A binder for this site on a bacterial DUF4411 family protein has to suit a chemically mixed surface. Helices and loops present long, positively charged side chains, hydrophobic patches and backbone groups able to hydrogen bond, all close together. The binder here is a nanobody, and each chain is numbered sequentially rather than by an antibody scheme. All structures and all changes in binding described here are computed predictions, not measurements.

Target sequence: MLYLIDANSIIDAKDLYYVIDRVPEFWEWLVHHGQAGRLKIPAENFEEISPGPDKKDPFYIWRKDAATAESLVLSEDADTTLVQHVLDRGYAKNLTDDELIIIGKDPFLIAYALSGKERVVVTSEKSKPKAQRKNRKIPDVCNDLGVRWITPFQLNIELDFKTNWKK

Starting nanobody: QVQLQESGGGLVQAGGSLRLSCAASGSIFSTNTMGWYRQAPGKQRELVAAIYKSGNTFYANSVKGRFTISRDNAANTVYLQMNSLKPEDTAVYYCNVVTSSDGDSSTAYWGQGTQVTVSS

The predicted pose of the binder on its target:
Amino acid sequence: MLYLIDANSIIDAKDLYYVIDRVPEFWEWLVHHGQAGRLKIPAENFEEISPGPDKKDPFYIWRKDAATAESLVLSEDADTTLVQHVLDRGYAKNLTDDELIIIGKDPFLIAYALSGKERVVVTSEKSKPKAQRKNRKIPDVCNDLGVRWITPFQLNIELDFKTNWKK
Amino acid sequence: QVQLQESGGGLVQAGGSLRLSCAASGSIFSTNTMGWYRQAPGKQRELVAAIYKSGNTFYANSVKGRFTISRDNAANTVYLQMNSLKPEDTAVYYCNVVTSSDGDSSTAYWGQGTQVTVSS
């Protein structure tokens, strides 16, 4: 089982749910499962996670730590045929350049999930089944393409996150 | 609960053909997308083929033109016709289906796998 996490799930964890000064255990837990090969962030999606401007910020330090990237970044090359398939079938054919900019790196995440057996997309995006083209949401694209997806909160359940997880 | 059972694997000479079947039990929800994956020893797992609710299909480049995915919705079964088999097609073949719940998560179901061995 490999969990592939979208950029927004990490950003929401950083900004809202698990501010690193208050819940450092979550960030250590991510690295732990990354080292074990259970959690990965595709390189394209990891690049979307800004460390922020303040080099003294604990999140900046975590994000820029070489051990973080070594543990969490998926070391695979994207299968460009699968990425194009995700765009065409999951979003739309003949997407414009402006539409591709709005979609961003989500097709890479989903293509990495299609590349292997028992891969799970982790996303905080909300399903909008009637959305079309560039406005398609990760859960709906995953459903159409037969990719399992879960929320970050379900991830915590499946990998048993607790603030005392080290004990 | 969905259970998947693959069958039709075996030993075949290069250039030969096999037809794999994946029978699903239980209800299949709105994502009637079913896929075939394979894993050879020492190789990465790969998606081989998929068939969508619409009947549209996907094939990996390595099998395009040789493999055909199809399904019988009345029998709740997906097939993989494998022609012009090569030793490189030797692998365990797995079928899957992914079902959704009301926008909170989805569940993947996998078969146990069936061995395909292509001798030269």
């Amino acid at each position: 089982m490999l969990y592939l996490i979208d950029a927004n799930s990490i950003i929401d964890a950083k900004d809202l749910y698990y501010v690193i000064d208050r819940v450092p255990e979550f960030w250590e837990w991510l690295v732990h499962h990354g080292q074990a090969g259970r959690l990965k962030i595709p390189a394209e999606n990891f690049e979307e996670i800004s460390p922020g401007p303040d080099k003294k910020d604990p999140f900046y330090i975590w994000r820029k730590d070489a051990a973080t990237a070594e543990s969490l970044v998926l070391s695979e090359d994207a299968d460009t045929t699968l990425v194009q398939h995700v765009l065409d079938r999951g979003y739309a054919k003949n997407l414009t350049d402006d539409e591709l900019i709005i979609i961003g790196k989500d097709p890479f995440l989903i293509a990495y999930a299609l590349s292997g057996k028992e891969r799970v997309v982790v996303t905080s995006e909300k399903s909008k089944p009637k959305a079309q083209r560039k406005n398609r949401k990760i859960p709906d694209v995953c459903n159409d393409l037969g990719v399992r997806w879960i929320t970050p909160f379900q991830l915590n359940i499946e990998l048993d996150f607790k603030t005392n997880w080290k004990k | 609960q969905v259970q998947l059972q693959e069958s039709g694997g075996g030993l075949v000479q290069a250039g030969g053909s096999l037809r794999l079947s994946c029978a699903a039990s239980g209800s299949i929800f709105s994502t009637n997308t079913m896929g075939w994956y394979r894993q050879a020893p020492g190789k990465q797992r790969e998606l081989v083929a998929a068939i969508y609710k619409s009947g549209n299909t996907f094939y990996a480049n390595s099998v395009k033109g040789r493999f055909t995915i199809s399904r019988d919705n009345a029998a709740n079964t997906v097939y993989l016709q494998m022609n012009s088999l090569k030793p490189e097609d030797t692998a365990v073949y797995y079928c899957n289906v992914v079902t959704s719940s009301d926008g909170d998560s989805s569940t993947a179901y996998w078969g146990q796998g069936t061995q395909v061995t292509v001798s030269s």

At the start, the nanobody's CDR2 region faces the target's Leu82, His85 and Arg89, while its framework rests against target residues 116 to 118. CDR1 and CDR3 meet the target's stretch from Asn143 to Thr151. Each candidate is compared with the template, the best design so far, which is initially the starting nanobody.

Changing Val98 to His in CDR3 gives a candidate that ranks lower. Valine packs against the target's Gly146 and Val147, while the histidine version cannot be placed on the target with confidence. A compact hydrophobic group may suit this spot better than a polar ring.

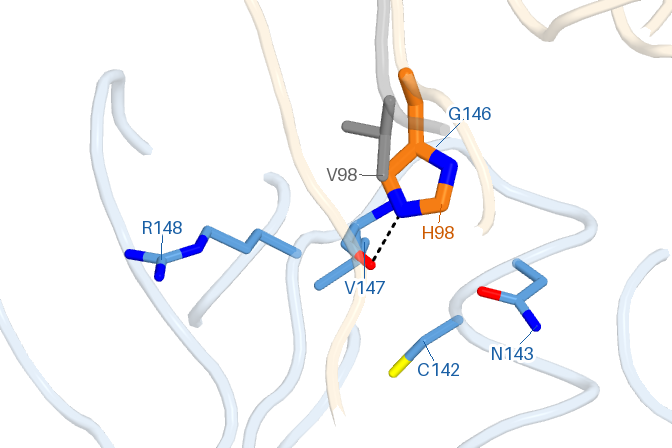
Val98 to His near target Asn143, Gly146 and Val147, with the old side chain gray, the new one orange and target residues blue. These views use one predicted model apiece and draw its polar contacts as dashes; the description keeps to bonds found in a majority of the models.

With Ser100 to Gly and Ala108 to Gly, both in CDR3, the nanobody is expected to be a weaker binder. Ser100 only grazes the target's Asn143, and Ala108 lies against its Arg148. No reliable complex is predicted for the variant. The glycines could loosen the loop as well as remove contact surface, but their effects cannot be separated.

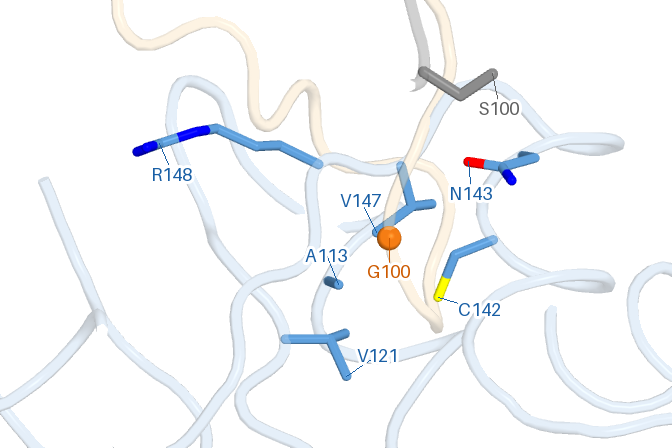
Ser100 to Gly, overlaid on the template's pose, near target Cys142, Asn143 and Val147.

Thr33 to Pro in CDR1, paired with Asn56 to Phe in CDR2, ranks lower. Thr33 hydrogen bonds to the backbone of the target's Asp144 and touches Leu145 and Gly146, while Asn56 rests against Arg89. The variant's placement is uncertain. Proline cannot donate a hydrogen bond and phenylalanine removes a polar group beside a charge, so either could be responsible.

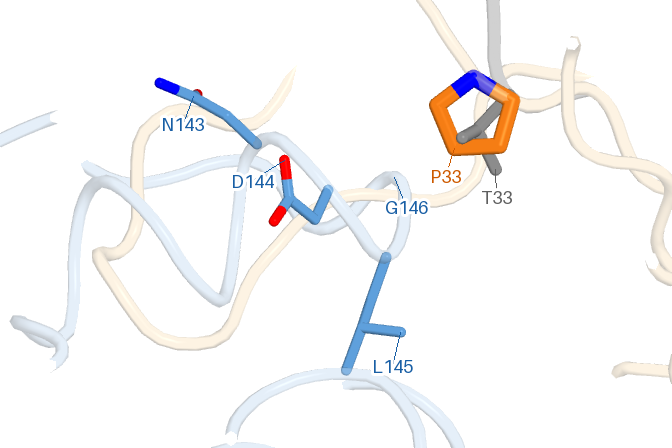
Thr33 to Pro, superimposed on the template's pose, with target residues Asn143 to Gly146.

A candidate carrying Phe58 to Val and Asn96 to Thr is expected to be a weaker binder. The ring of Phe58 covers the target's Leu82 and His85, whereas Asn96 just brushes Gly146. Valine would probably cover less of that helix, though there is no dependable model of this complex, and the threonine may also matter.

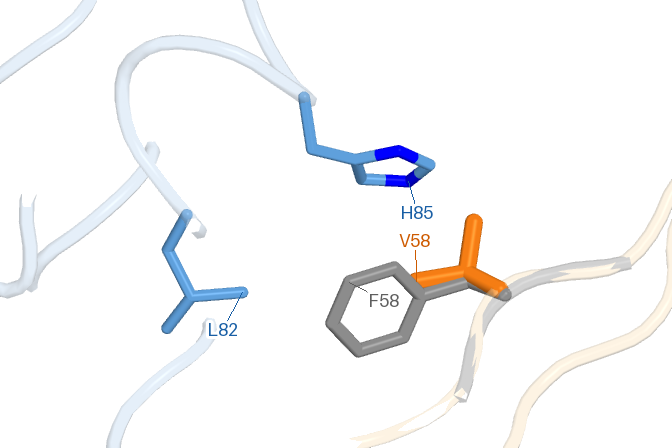
Phe58 to Val, laid onto the template's pose, beside target Leu82 and His85.

Gly103 to His together with Ser106 to Glu ranks lower. Gly103 has only a glancing contact with the target's Trp149. Ser106 is closely engaged, touching Trp149 and hydrogen bonding with both it and Arg148, largely through backbone atoms. A longer, charged side chain might disturb this pairing, but the variant's position is unresolved and the histidine could share the blame.

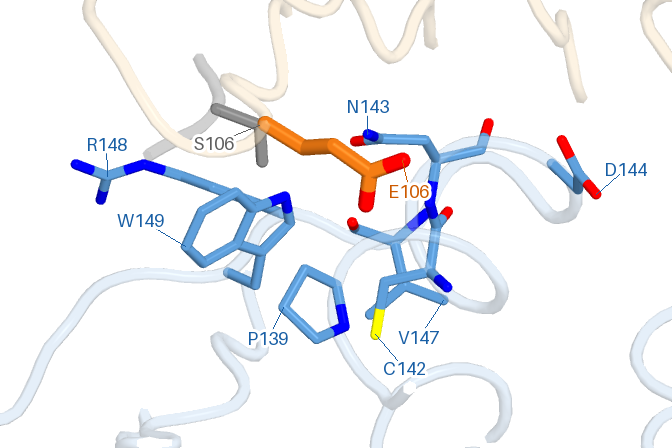
Ser106 to Glu, overlaid on the template's pose, near target Asn143, Arg148 and Trp149.

Asn56 to Asp ranks higher and becomes the template. Asparagine lies against the target's Arg89, yet aspartate makes no persistent target contact in this model, so direct contacts do not explain the gain. A plausible reason is electrostatic attraction, since the change puts a negative charge near the arginine with almost no change in size.

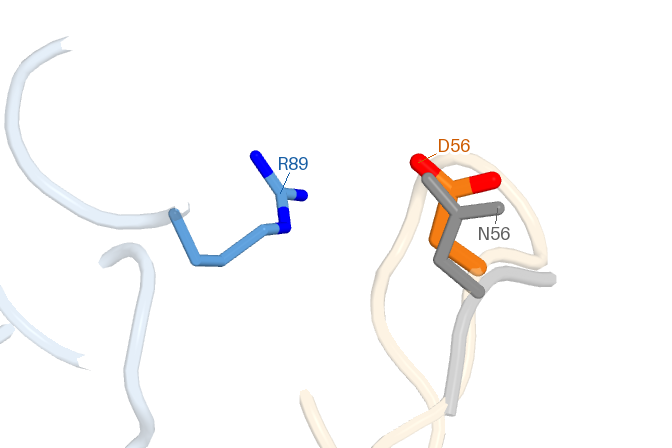
Asn56 to Asp beside target Arg89.

Combining Asp104 to Tyr with Ser105 to Gly in CDR3 gives a candidate expected to be a stronger binder, and both changes are kept. Position 104 holds its backbone hydrogen bond to the target's Thr151 with either side chain. Ser105 packs against Ile150, but glycine only skims Ile150 and Trp149, and the nanobody's Ser106 stops packing against Trp149. These contacts offer no explanation for the improvement. Removing a charge or letting the loop bend differently might help.

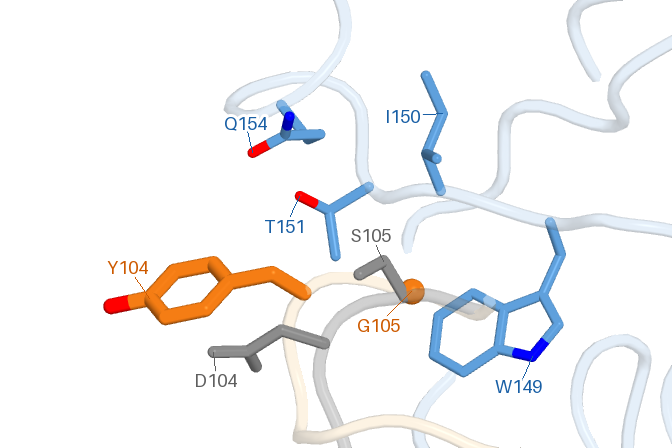
Asp104 to Tyr and Ser105 to Gly with target Trp149, Ile150, Thr151 and Gln154.

The pair Thr33 to Asn and Gly103 to Gln ranks higher, and both join the template. Asn33 keeps the hydrogen bond to the target's Asp144 backbone and adds one to the Asn143 backbone, still touching Gly146 but no longer Leu145. Gln103, like the glycine, makes only light contact with Trp149 and Thr151.

Elsewhere, the nanobody's Tyr37 gains a hydrogen bond to the target's Leu114 backbone, its Ser101 gains one to Asn143, and its Phe58 now reaches Thr81. An amide suits a run of backbone groups, and the wider gains suggest that the nanobody settles a little differently, although neither change is tested alone.

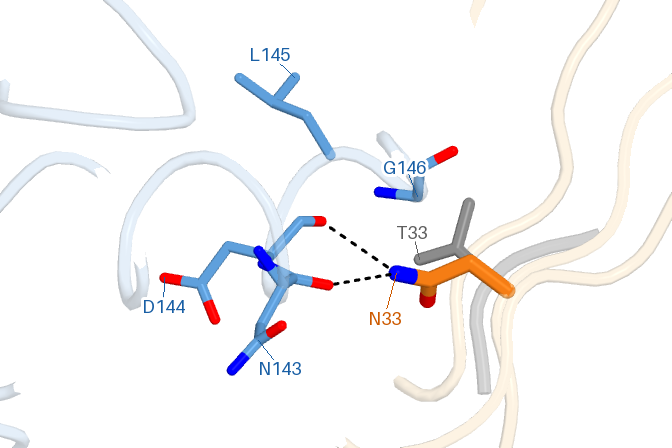
Thr33 to Asn alongside target Asn143, Asp144, Leu145 and Gly146.

With Tyr52 to Gln in CDR2 and Thr107 to Trp in CDR3, the candidate ranks far lower. Tyr52 hydrogen bonds to the target's His85 and packs against His85, Arg89 and Leu145, while Thr107 scarcely meets Arg148. The variant has no well-defined position on the target. Glutamine can hydrogen bond but lacks tyrosine's broad face, which may be costly, and the bulky tryptophan could add its own penalty.

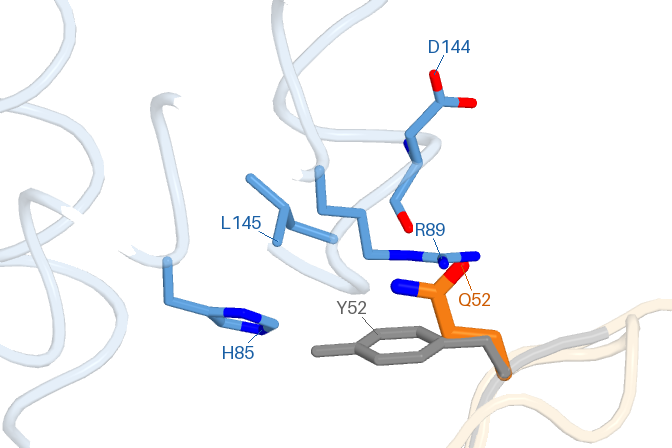
Tyr52 to Gln, superimposed on the template's pose, near target His85, Arg89 and Leu145.

Ser101 to Leu, alone in CDR3, is expected to make a much weaker binder. Serine hydrogen bonds to the target's Asn143 and lies against Trp149. Leucine keeps no stable contact, and the nanobody's Asn33 also loses its packing against Gly146. The site appears to favor a small polar group, whose replacement unsettles CDR1 as well.

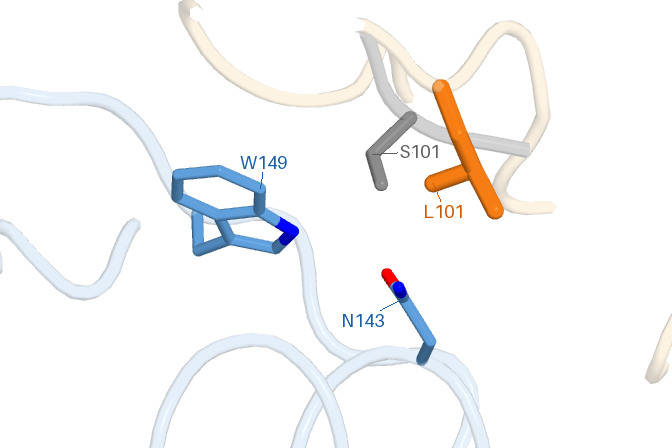
Ser101 to Leu with target Asn143 and Trp149.

Thr31 to Ser in CDR1, combined with Val98 to His, ranks lower. Neither residue at position 31 keeps contact with the target. In this template Val98 touches the target's Gly146, Val147 and Arg148. Histidine retains the first two, trades Arg148 for Asn143 and hydrogen bonds to the Val147 backbone, so the visible differences lie at position 98.

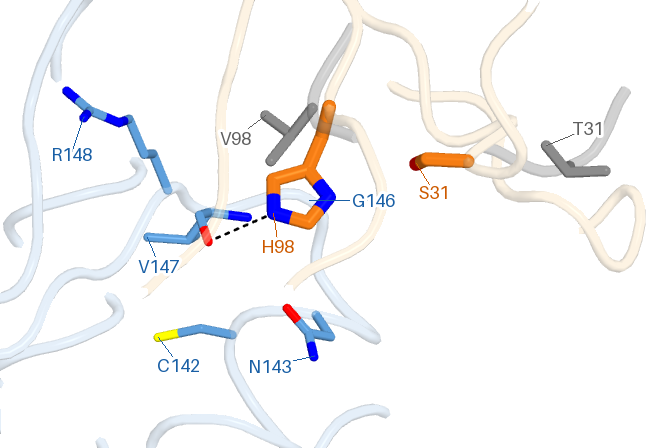
Val98 to His and Thr31 to Ser, shown with target Asn143, Gly146, Val147 and Arg148.

Val98 to His by itself on this template also ranks lower. It shows the same move from the target's Arg148 toward Asn143 and the same new hydrogen bond, so histidine is enough to cause a drop. The bond may not repay the cost of stripping water from a polar ring and giving up valine's packing.

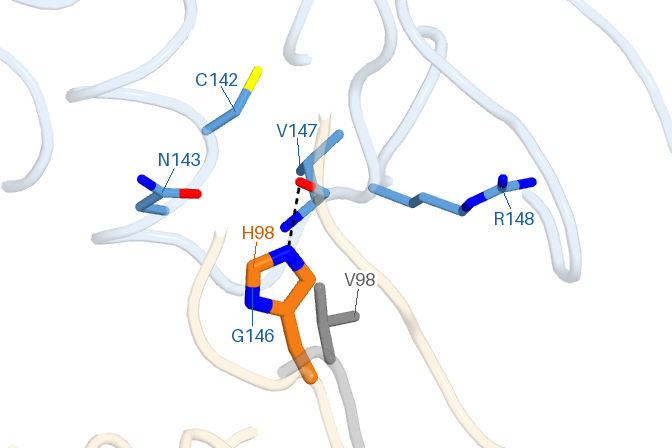
Val98 to His among target Cys142, Asn143, Gly146, Val147 and Arg148.

Changing Ala108 to Gln yields a candidate expected to be a weaker binder. Both residues pack against the target's Arg148, so the contacts leave the loss unexplained. Glutamine may give up flexibility there without gaining a hydrogen bond in return.

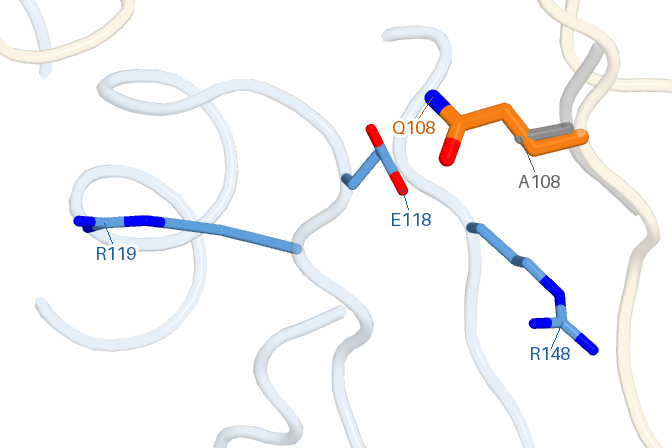
Ala108 to Gln near target Glu118, Arg119 and Arg148.

Tyr52 to Asp with Asp56 to Ser ranks lower. In the current template, Asp56 forms a salt bridge with the target's Arg89. Asp52 takes over that role, and Ser56 only grazes the arginine. Tyrosine's hydrogen bond to His85 is gone, as is its packing against His85, Arg89 and Leu145. Moving the salt bridge apparently cannot make up for the missing ring, though the two changes are not separated.

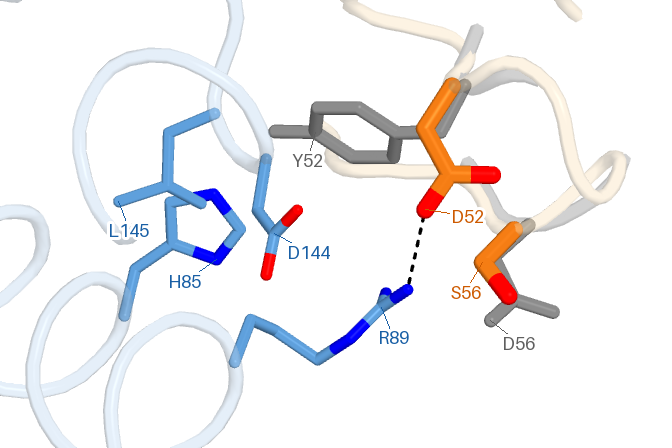
Tyr52 to Asp and Asp56 to Ser with target His85, Arg89, Asp144 and Leu145.

Together, Ser101 to Leu and Ala108 to Gln rank far lower. Leucine touches the target's Asn143 this time, but without serine's hydrogen bond or its contact with Trp149, and the nanobody's Asn33 again loses its packing against Gly146. Gln108 stays against Arg148, as alanine does. Judging by the single changes, leucine probably accounts for most of the drop.

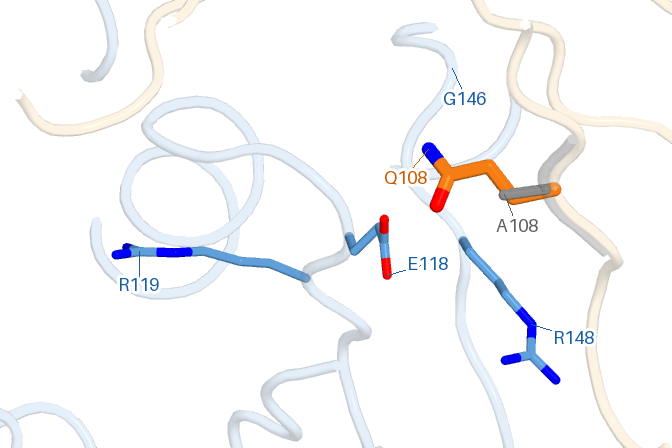
Ala108 to Gln shown with target Glu118, Arg119, Gly146 and Arg148.

Ser54 to Ala in CDR2, paired with Val98 to His, ranks about level with the template, which is retained. Alanine gives up serine's faint contact with the target's Arg89, and histidine again exchanges Arg148 for Asn143 and bonds to the Val147 backbone. Since histidine alone ranks lower, alanine may offset it, but the contacts do not show how.

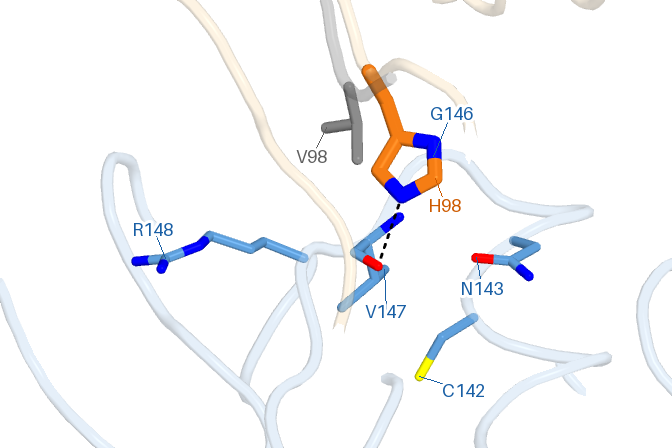
Val98 to His beside target Asn143, Gly146, Val147 and Arg148.

The best design overall carries Thr33 to Asn, Asn56 to Asp, Gly103 to Gln, Asp104 to Tyr and Ser105 to Gly. It is expected to be a much stronger binder than the starting nanobody, and its modelled interface is moderately confident.

Final nanobody: QVQLQESGGGLVQAGGSLRLSCAASGSIFSTNNMGWYRQAPGKQRELVAAIYKSGDTFYANSVKGRFTISRDNAANTVYLQMNSLKPEDTAVYYCNVVTSSDQYGSTAYWGQGTQVTVSS

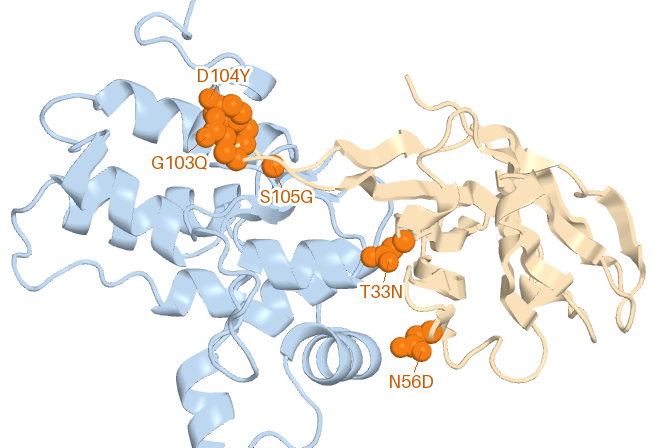
The whole final complex, with the target pale blue, the nanobody pale orange and side chains that differ from the start as orange spheres.

Against the target's helix bearing His85 and Arg89, the predictions favor an aspartate at nanobody position 56 and, on evidence from paired changes, aromatic rings at 52 and 58. Near the target's Asn143 and Asp144, they favor compact hydrogen-bonding side chains, Ser101 and probably Asn33. Along target residues 146 to 148, they prefer the small nonpolar Val98 and Ala108. The nanobody's Tyr104 and Ser106 pair backbone to backbone with the target's Thr151 and Trp149. Its framework residues Tyr37, Gln44, Arg45, Asn61, Tyr94 and Trp110 also carry the interface, but their preferences are untested.

The predictions argue most clearly against leucine at 101, and also against glutamine at 108, histidine at 98 in most settings, and combinations that remove the ring at 52 or 58. They give no support to trading existing packing for a new polar contact.